Q: The target is Cupin, with this sequence: MRHMNKHRTEPVNLPKGAAGLAEAWSPRVAGRVNDVLVKVARFDGDFVWHNHSDTDEAFLCLSGRLVIELREDDGERSVELTEGDLYVIPRGVFHCPHAPEGATVALFEATGVVNTGDTGGELTAPVDLDL

The starting minibinder is: SEEERRRRIEAQIEELREQLRPVNKEIADLYNDLSRTRKKRRRAEREQREKGVDKGAEIAENRAIEAILRAQIAELKVIKEELDEEIERLRALL

Predicted complex (target, then binder):
Amino acid sequence: MRHMNKHRTEPVNLPKGAAGLAEAWSPRVAGRVNDVLVKVARFDGDFVWHNHSDTDEAFLCLSGRLVIELREDDGERSVELTEGDLYVIPRGVFHCPHAPEGATVALFEATGVVNTGDTGGELTAPVDLDL
Amino acid sequence: SEEERRRRIEAQIEELREQLRPVNKEIADLYNDLSRTRKKRRRAEREQREKGVDKGAEIAENRAIEAILRAQIAELKVIKEELDEEIERLRALL
């Protein structure tokens, strides 16, 4: 079982950290600010539709292209993120990320969030593993 | 006491969240089914357009399934909205 460090003493390069991950859809914690974790992940292909009832989630595209399909009260839409783009998914909103050509992404969200939300399934990653 | 009042409200919110969990899961499962069905329909439409193969029956069948899934999602979203609204009402009392 790995120990979680309380804080890091050296800078973390988010794009390099994300690019080095062996598994897609497996976020790793790069740092923490108050109650918010800064995570990095490799996105590849299609995720699953899910939501997070209690927590907002921010996506920052570090490289490549990320498309997030959304379902809100008034219909369907998508947002596309490329390098440097940030988008915040409000709690309760169903969404599905896609990265058909791959992407590296930083995530900002509370501790304890399961990546697949209430959906579960085979793409469920370990919670809050360190990078 | 104020502390006990807040604990009671927080317990009510937690109970409603436990009711939401299976509703959210079912909606997500239906969205995943809808996504797969739309991909099948779009593939059939592309094959008909690009290769001249008659896929009309498959296209029509998948459109009907998509409509059923959307209706099921809409019904569950009414339930979800009612639970979300009650949670927000209770949160306002904290």

A: All structures and binding outcomes discussed here are computed predictions, not measurements.

Q: The first round is Lys25→Glu, in the binder's first helix. What happens?

A: Lys25 rests against target Asp118 and hydrogen-bonds to the backbone of target Thr119. The mutant scores far below the starting design, which remains the parent. Glu25 only grazes Asp118, probably because the two negative charges repel.

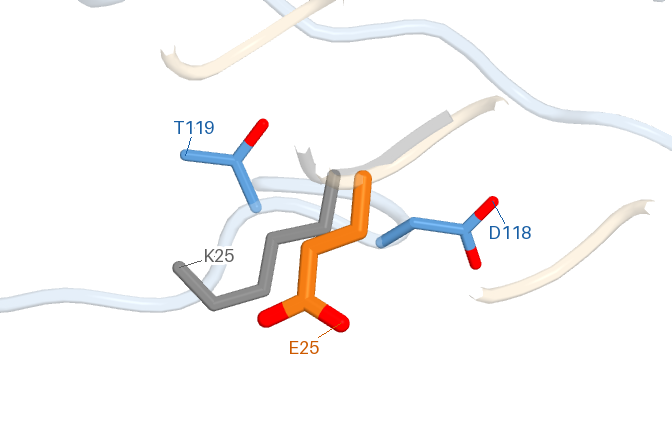
Lys25→Glu near Asp118 and Thr119, with the old side chain gray, the new one orange and target residues blue. Only one of the repeated predictions is pictured each time, with dashes for its possible hydrogen bonds; the description keeps to bonds found in a majority of the models.

Q: What about Arg17→Gln, in the same helix?

A: Arg17 forms a salt bridge with target Asp54. The mutant scores level with the parent and is not kept. Gln17 hydrogen-bonds to the same aspartate, so a neutral partner seems sufficient.

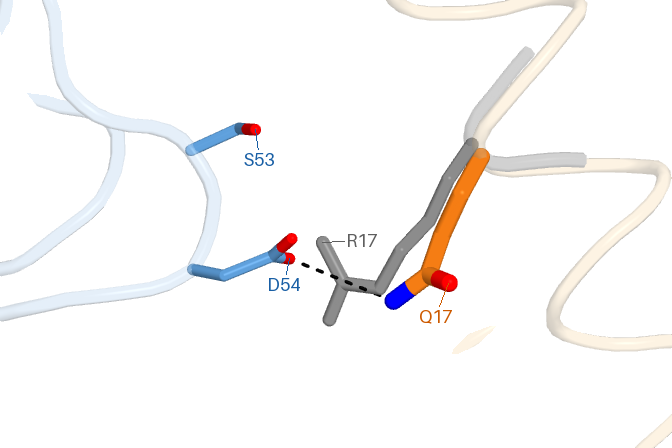
Arg17→Gln beside target Ser53 and Asp54.

Q: And Tyr31→Leu together with Asn32→Phe?

A: Tyr31 lies against the target's Trp49, Arg71 and Phe94, while Asn32 contacts Val48 and Trp49 and hydrogen-bonds to the latter's backbone. The pair scores far below the parent. No reliable binding arrangement emerges, and neither mutation can be blamed individually.

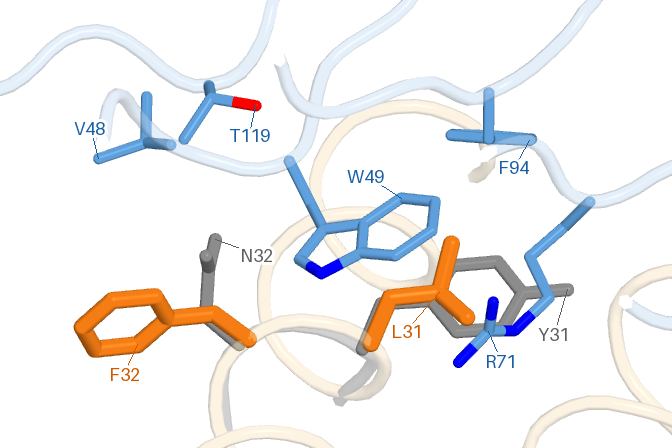
Tyr31→Leu and Asn32→Phe, overlaid on the parent's pose, with target Val48, Trp49, Arg71 and Phe94.

Q: How does Ser35→Ala fare with Lys80→Arg?

A: Ser35 just brushes target Trp49, and Lys80, in the second helix, leans on target Phe94. The score is about unchanged, so the parent stays. Ala35 and Arg80 keep those contacts, and Arg80 adds a hydrogen bond to the target's Gly92 backbone. Binder Lys25 loses its bond to Thr119, perhaps offsetting that.

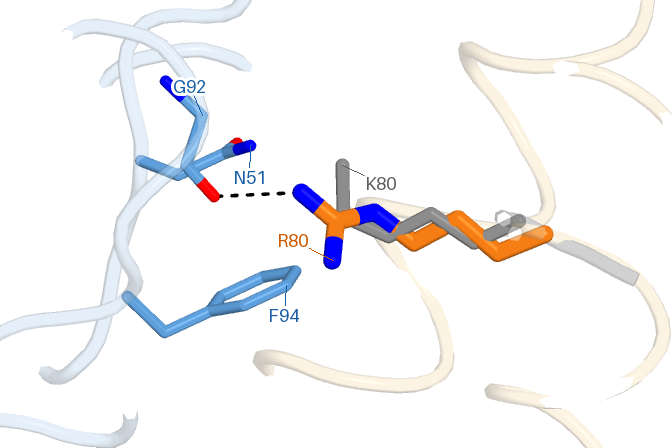
Lys80→Arg with target Asn51, Gly92 and Phe94.

Q: What do Arg21→Ser and Arg70→Lys do together?

A: These arginines form salt bridges with target Asp118 and Glu76, respectively. The variant ties with the parent and is set aside. Ser21 hydrogen-bonds to Asp118, Lys70 finds no lasting partner, and Lys25 again lets go of Thr119. Neither bridge appears essential.

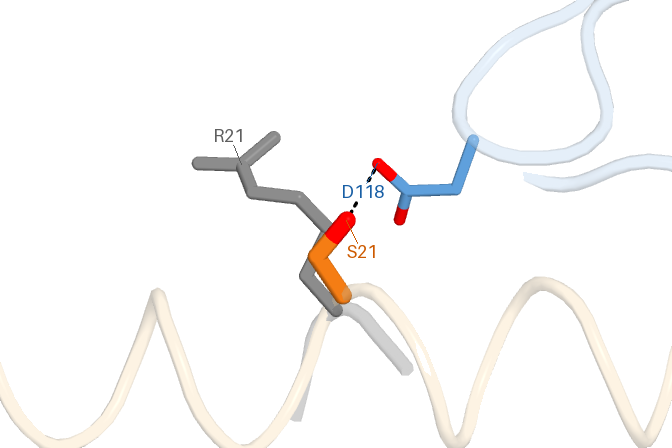
Arg21→Ser beside target Asp118.

Q: And Asn32→Trp?

A: This removes the asparagine's contacts with target Val48 and Trp49. It scores far below the parent. The complex cannot be modelled with confidence, possibly because the large double ring fits poorly against this loop.

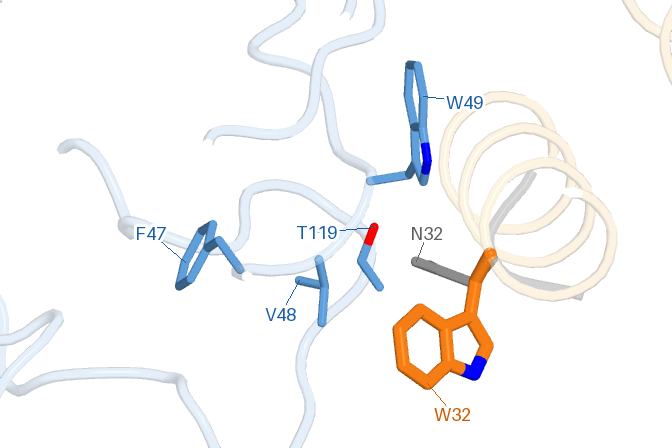
Asn32→Trp, overlaid on the parent's pose, with target Phe47, Val48, Trp49 and Thr119.

Q: What comes of Lys77→Phe, in the second helix?

A: Lys77 scarcely reaches target Arg71 and Glu72. The mutant scores above the parent and replaces it. Phe77 settles against target Arg71 and Phe94, while binder Tyr31 trades its Phe94 contact for hydrogen bonds to Arg71 and Glu76. A ring probably suits these flat side chains better than a flexible cation does, and the gain comes despite Lys25 losing its contacts.

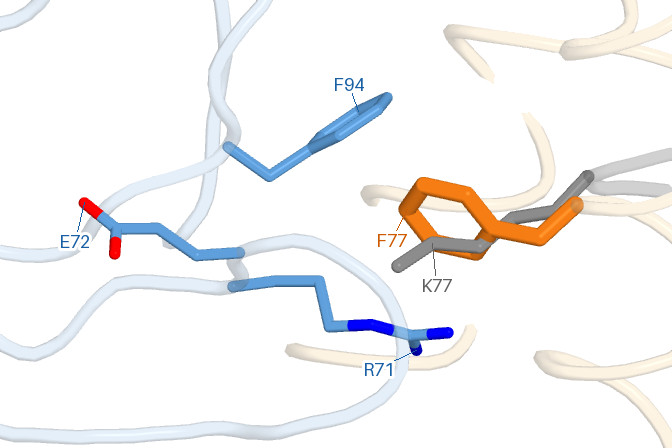
Lys77→Phe with target Arg71, Glu72 and Phe94.

Q: On this parent, what about Asn32→Tyr?

A: Asn32 still holds target Val48 and Trp49. The mutant scores about the same and is not adopted. Tyr32 has no consistent contact, but binder Asn24 gains hydrogen bonds to target Asn51 and Asp118, which may compensate. Bulk at 32 is therefore not always costly, although the earlier rings were tried on a different parent.

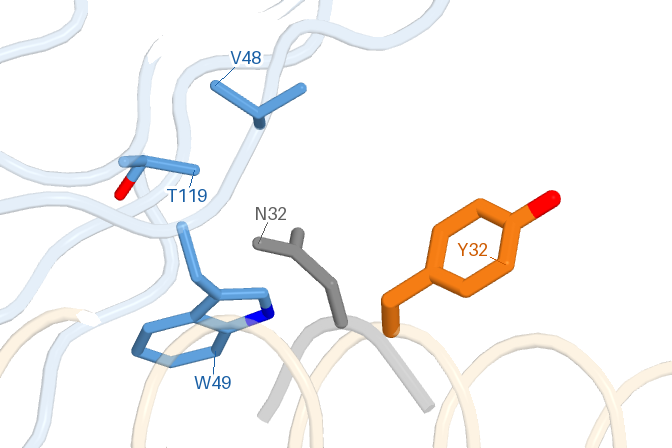
Asn32→Tyr near target Val48, Trp49 and Thr119.

Q: And Glu81→Asp?

A: Glu81, in the second helix, only skims target Asp73. The score hardly moves, and the parent stands. The shorter Asp81 falls out of contact, apparently with little to lose.

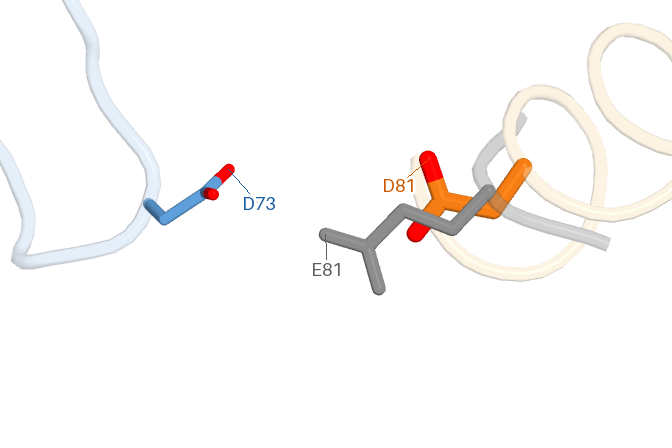
Glu81→Asp near target Asp73.

Q: How do Asn24→Ala and Ile27→Val fare together?

A: Both first-helix residues touch target Phe94, and Asn24 also hydrogen-bonds to Ser53. Scoring above the parent, the pair is carried forward. Both smaller side chains still meet Phe94, while binder Phe77 and Lys80 gain contacts with target Asp73. Trimming may let the helices seat more snugly, though this round cannot divide the credit.

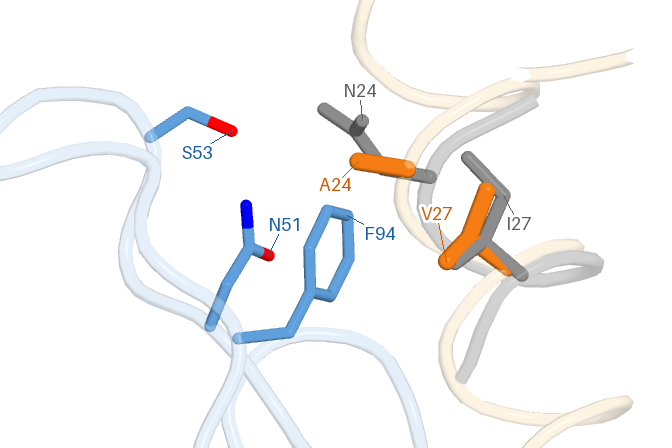
Asn24→Ala and Ile27→Val with target Asn51, Ser53 and Phe94.

Q: What about Val27→Ile with Asn32→Glu?

A: Val27 touches target Phe94, and Asn32 contacts Val48 and Trp49. This combination scores far below the parent. Ile27 still meets Phe94 and Glu32 keeps the Trp49 backbone bond, but the Val48 contact goes, as do binder Tyr31's bond to Glu76 and Lys39's bridge to Asp46. Added bulk, added negative charge or both could be responsible.

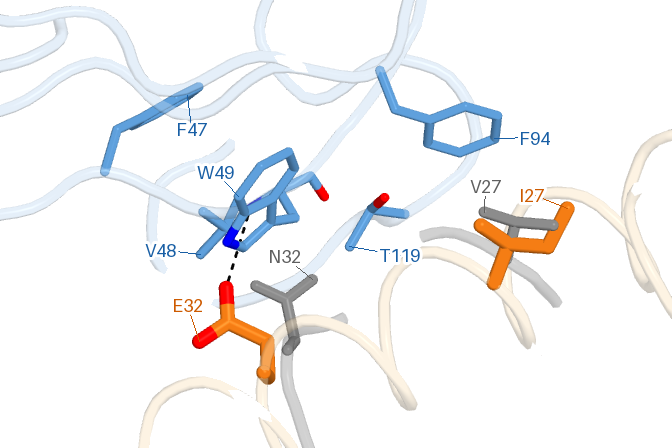
Val27→Ile and Asn32→Glu with target Val48, Trp49 and Phe94.

Q: And Ala28→Lys?

A: Ala28 sits against target Phe94. The mutant scores below the parent. Lys28 reaches target His50, hydrogen-bonds to Asn51 and forms a salt bridge with Asp118, while binder Asn32 loses Val48. The extra contacts may not repay the cost of squeezing a long, charged side chain into this spot.

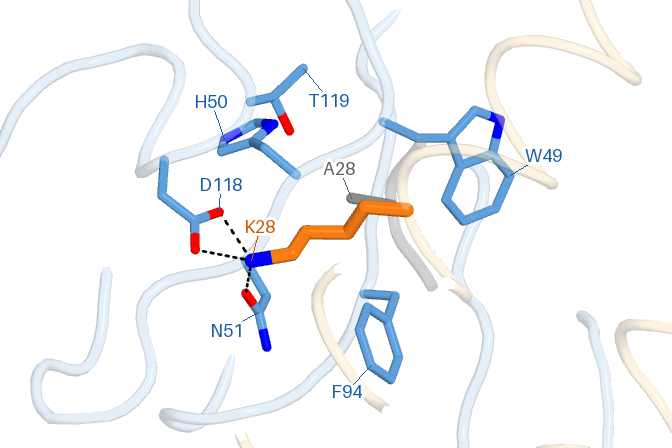
Ala28→Lys with target His50, Asn51, Phe94 and Asp118.

Q: What does Lys80→His do?

A: Lys80 now bridges to target Asp73 as well as touching Phe94. Histidine scores above it, giving a new parent. His80 stays on Phe94 and hydrogen-bonds to target Asn51, and binder Asp29 gains a bond to Thr119. A compact polar ring can pack and hydrogen-bond at once, which probably outweighs the lost bridge.

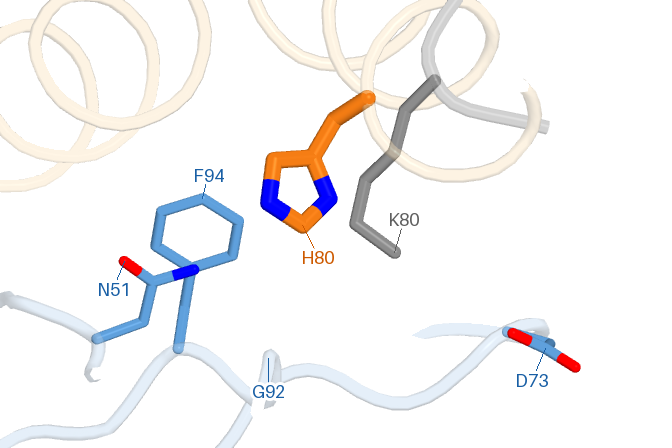
Lys80→His with target Asn51, Asp73, Gly92 and Phe94.

Q: And Ser35→Ala by itself?

A: Ser35 is still at the fringe of target Trp49. The mutant scores on a par with the parent, which is retained. Ala35 makes no persistent contact, suggesting the hydroxyl contributes little.

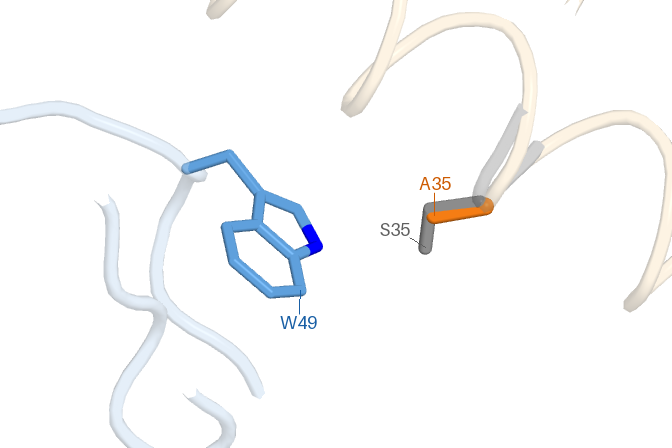
Ser35→Ala near target Trp49.

Q: How about His80→Gln?

A: His80 engages target Asn51 and Phe94. The score drops far below the parent's. Gln80 misses Asn51 and hardly reaches Phe94, and Asp29's bond to Thr119 disappears. Polarity alone seems unable to replace the ring's fit.

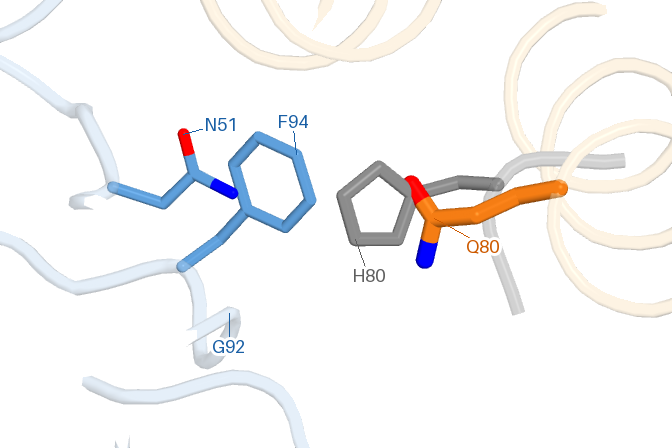
His80→Gln with target Asn51, Gly92 and Phe94.

Q: And Val27→Ile alone?

A: Val27 rests on target Phe94. Isoleucine scores below it. Ile27 touches the same residue, so the contacts do not explain the loss. Still, the result suggests valine contributed to the earlier gain alongside Ala24.

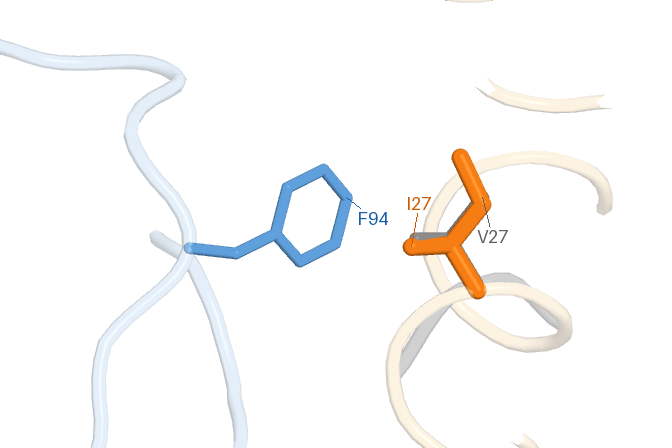
Val27→Ile beside target Phe94.

Q: What happens with Ala24→Glu plus Phe77→Lys?

A: Ala24 touches target Phe94, and Phe77 covers Arg71, Asp73 and Phe94. Together the mutations score far below the parent. Glu24 hydrogen-bonds to target Asn51 but sits near the negative Asp118. Lys77 only bonds to the target's Glu72 backbone, and binder Tyr31 loses both hydrogen bonds. Repulsion and lost packing may each contribute.

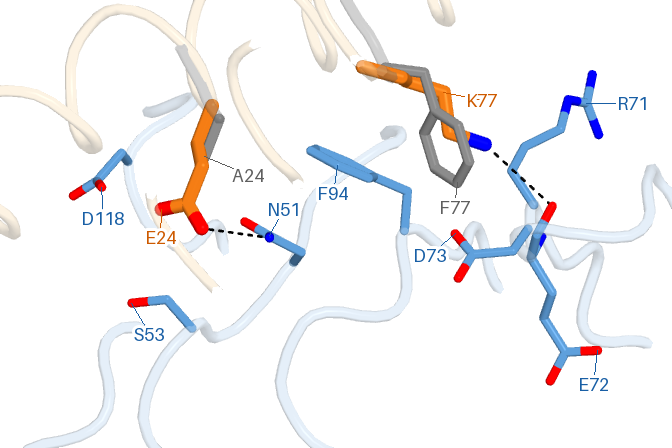
Ala24→Glu and Phe77→Lys with target Asn51, Arg71, Glu72, Phe94 and Asp118.

Q: And Lys25→Pro?

A: In this parent, Lys25 lies against target Asp118. Proline scores far below it. Pro25 keeps that contact, but binder Arg17 loses Asp54 and Asp29 loses Thr119. Proline lacks the backbone hydrogen a helix needs, so it probably distorts the first helix.

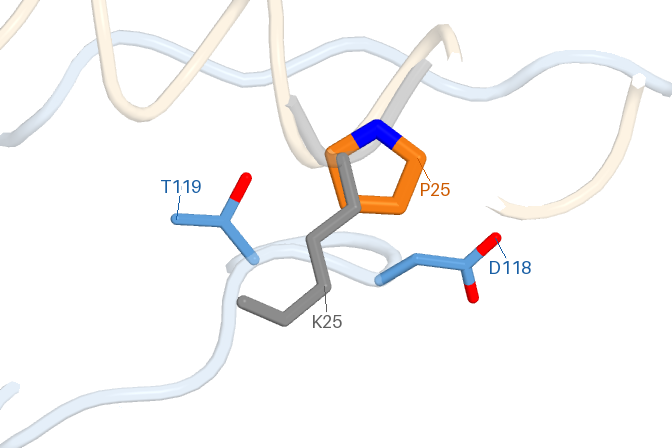
Lys25→Pro near target Asp118 and Thr119.

Q: What about Tyr31→Arg?

A: Tyr31 contacts target Trp49, Arg71 and Glu76, hydrogen-bonding to the latter two. The mutant scores far below the parent. Arg31 keeps Trp49 and forms a salt bridge with Glu76, but loses Arg71. Tyrosine can probably serve both charged neighbours, whereas arginine attracts one and repels the other.

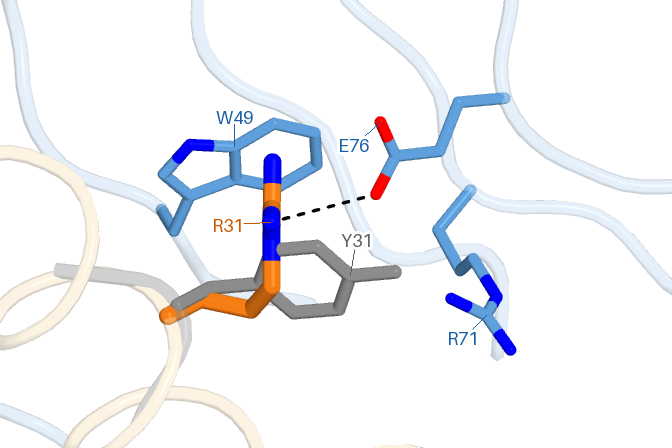
Tyr31→Arg with target Trp49, Arg71 and Glu76.

Q: Which design is best overall?

A: The one carrying Asn24→Ala, Ile27→Val, Lys77→Phe and Lys80→His. It scores far above the start, with a confidently predicted interface: SEEERRRRIEAQIEELREQLRPVAKEVADLYNDLSRTRKKRRRAEREQREKGVDKGAEIAENRAIEAILRAQIAELFVIHEELDEEIERLRALL

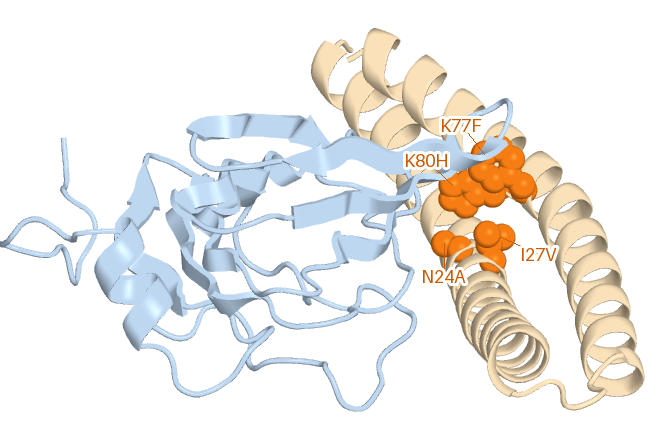
The final complex, with the target pale blue, the binder pale orange and side chains that differ from the start as orange spheres.

Q: What does this target want from a binder?

A: The predictions favor close packing around target Phe94: small side chains at binder positions 24, 27 and 28, phenylalanine at 77, and histidine at 80, where it also reaches target Asn51. They favor tyrosine at 31 for the target's Trp49, Arg71 and Glu76. Asparagine at 32 suits the Trp49 backbone, though tyrosine is tolerated in one parent. Binder positions 17, 21, 35, 70 and 81 accept the substitutions tried.

The predictions argue against glutamate or proline at 25, beside target Asp118, against enlarging 27 or 28, against tryptophan at 32, and against replacing the rings at 31, 77 and 80 with flexible polar side chains. A new salt bridge is no guarantee of stronger predicted binding, since fit around Phe94 and Arg71 appears to matter more.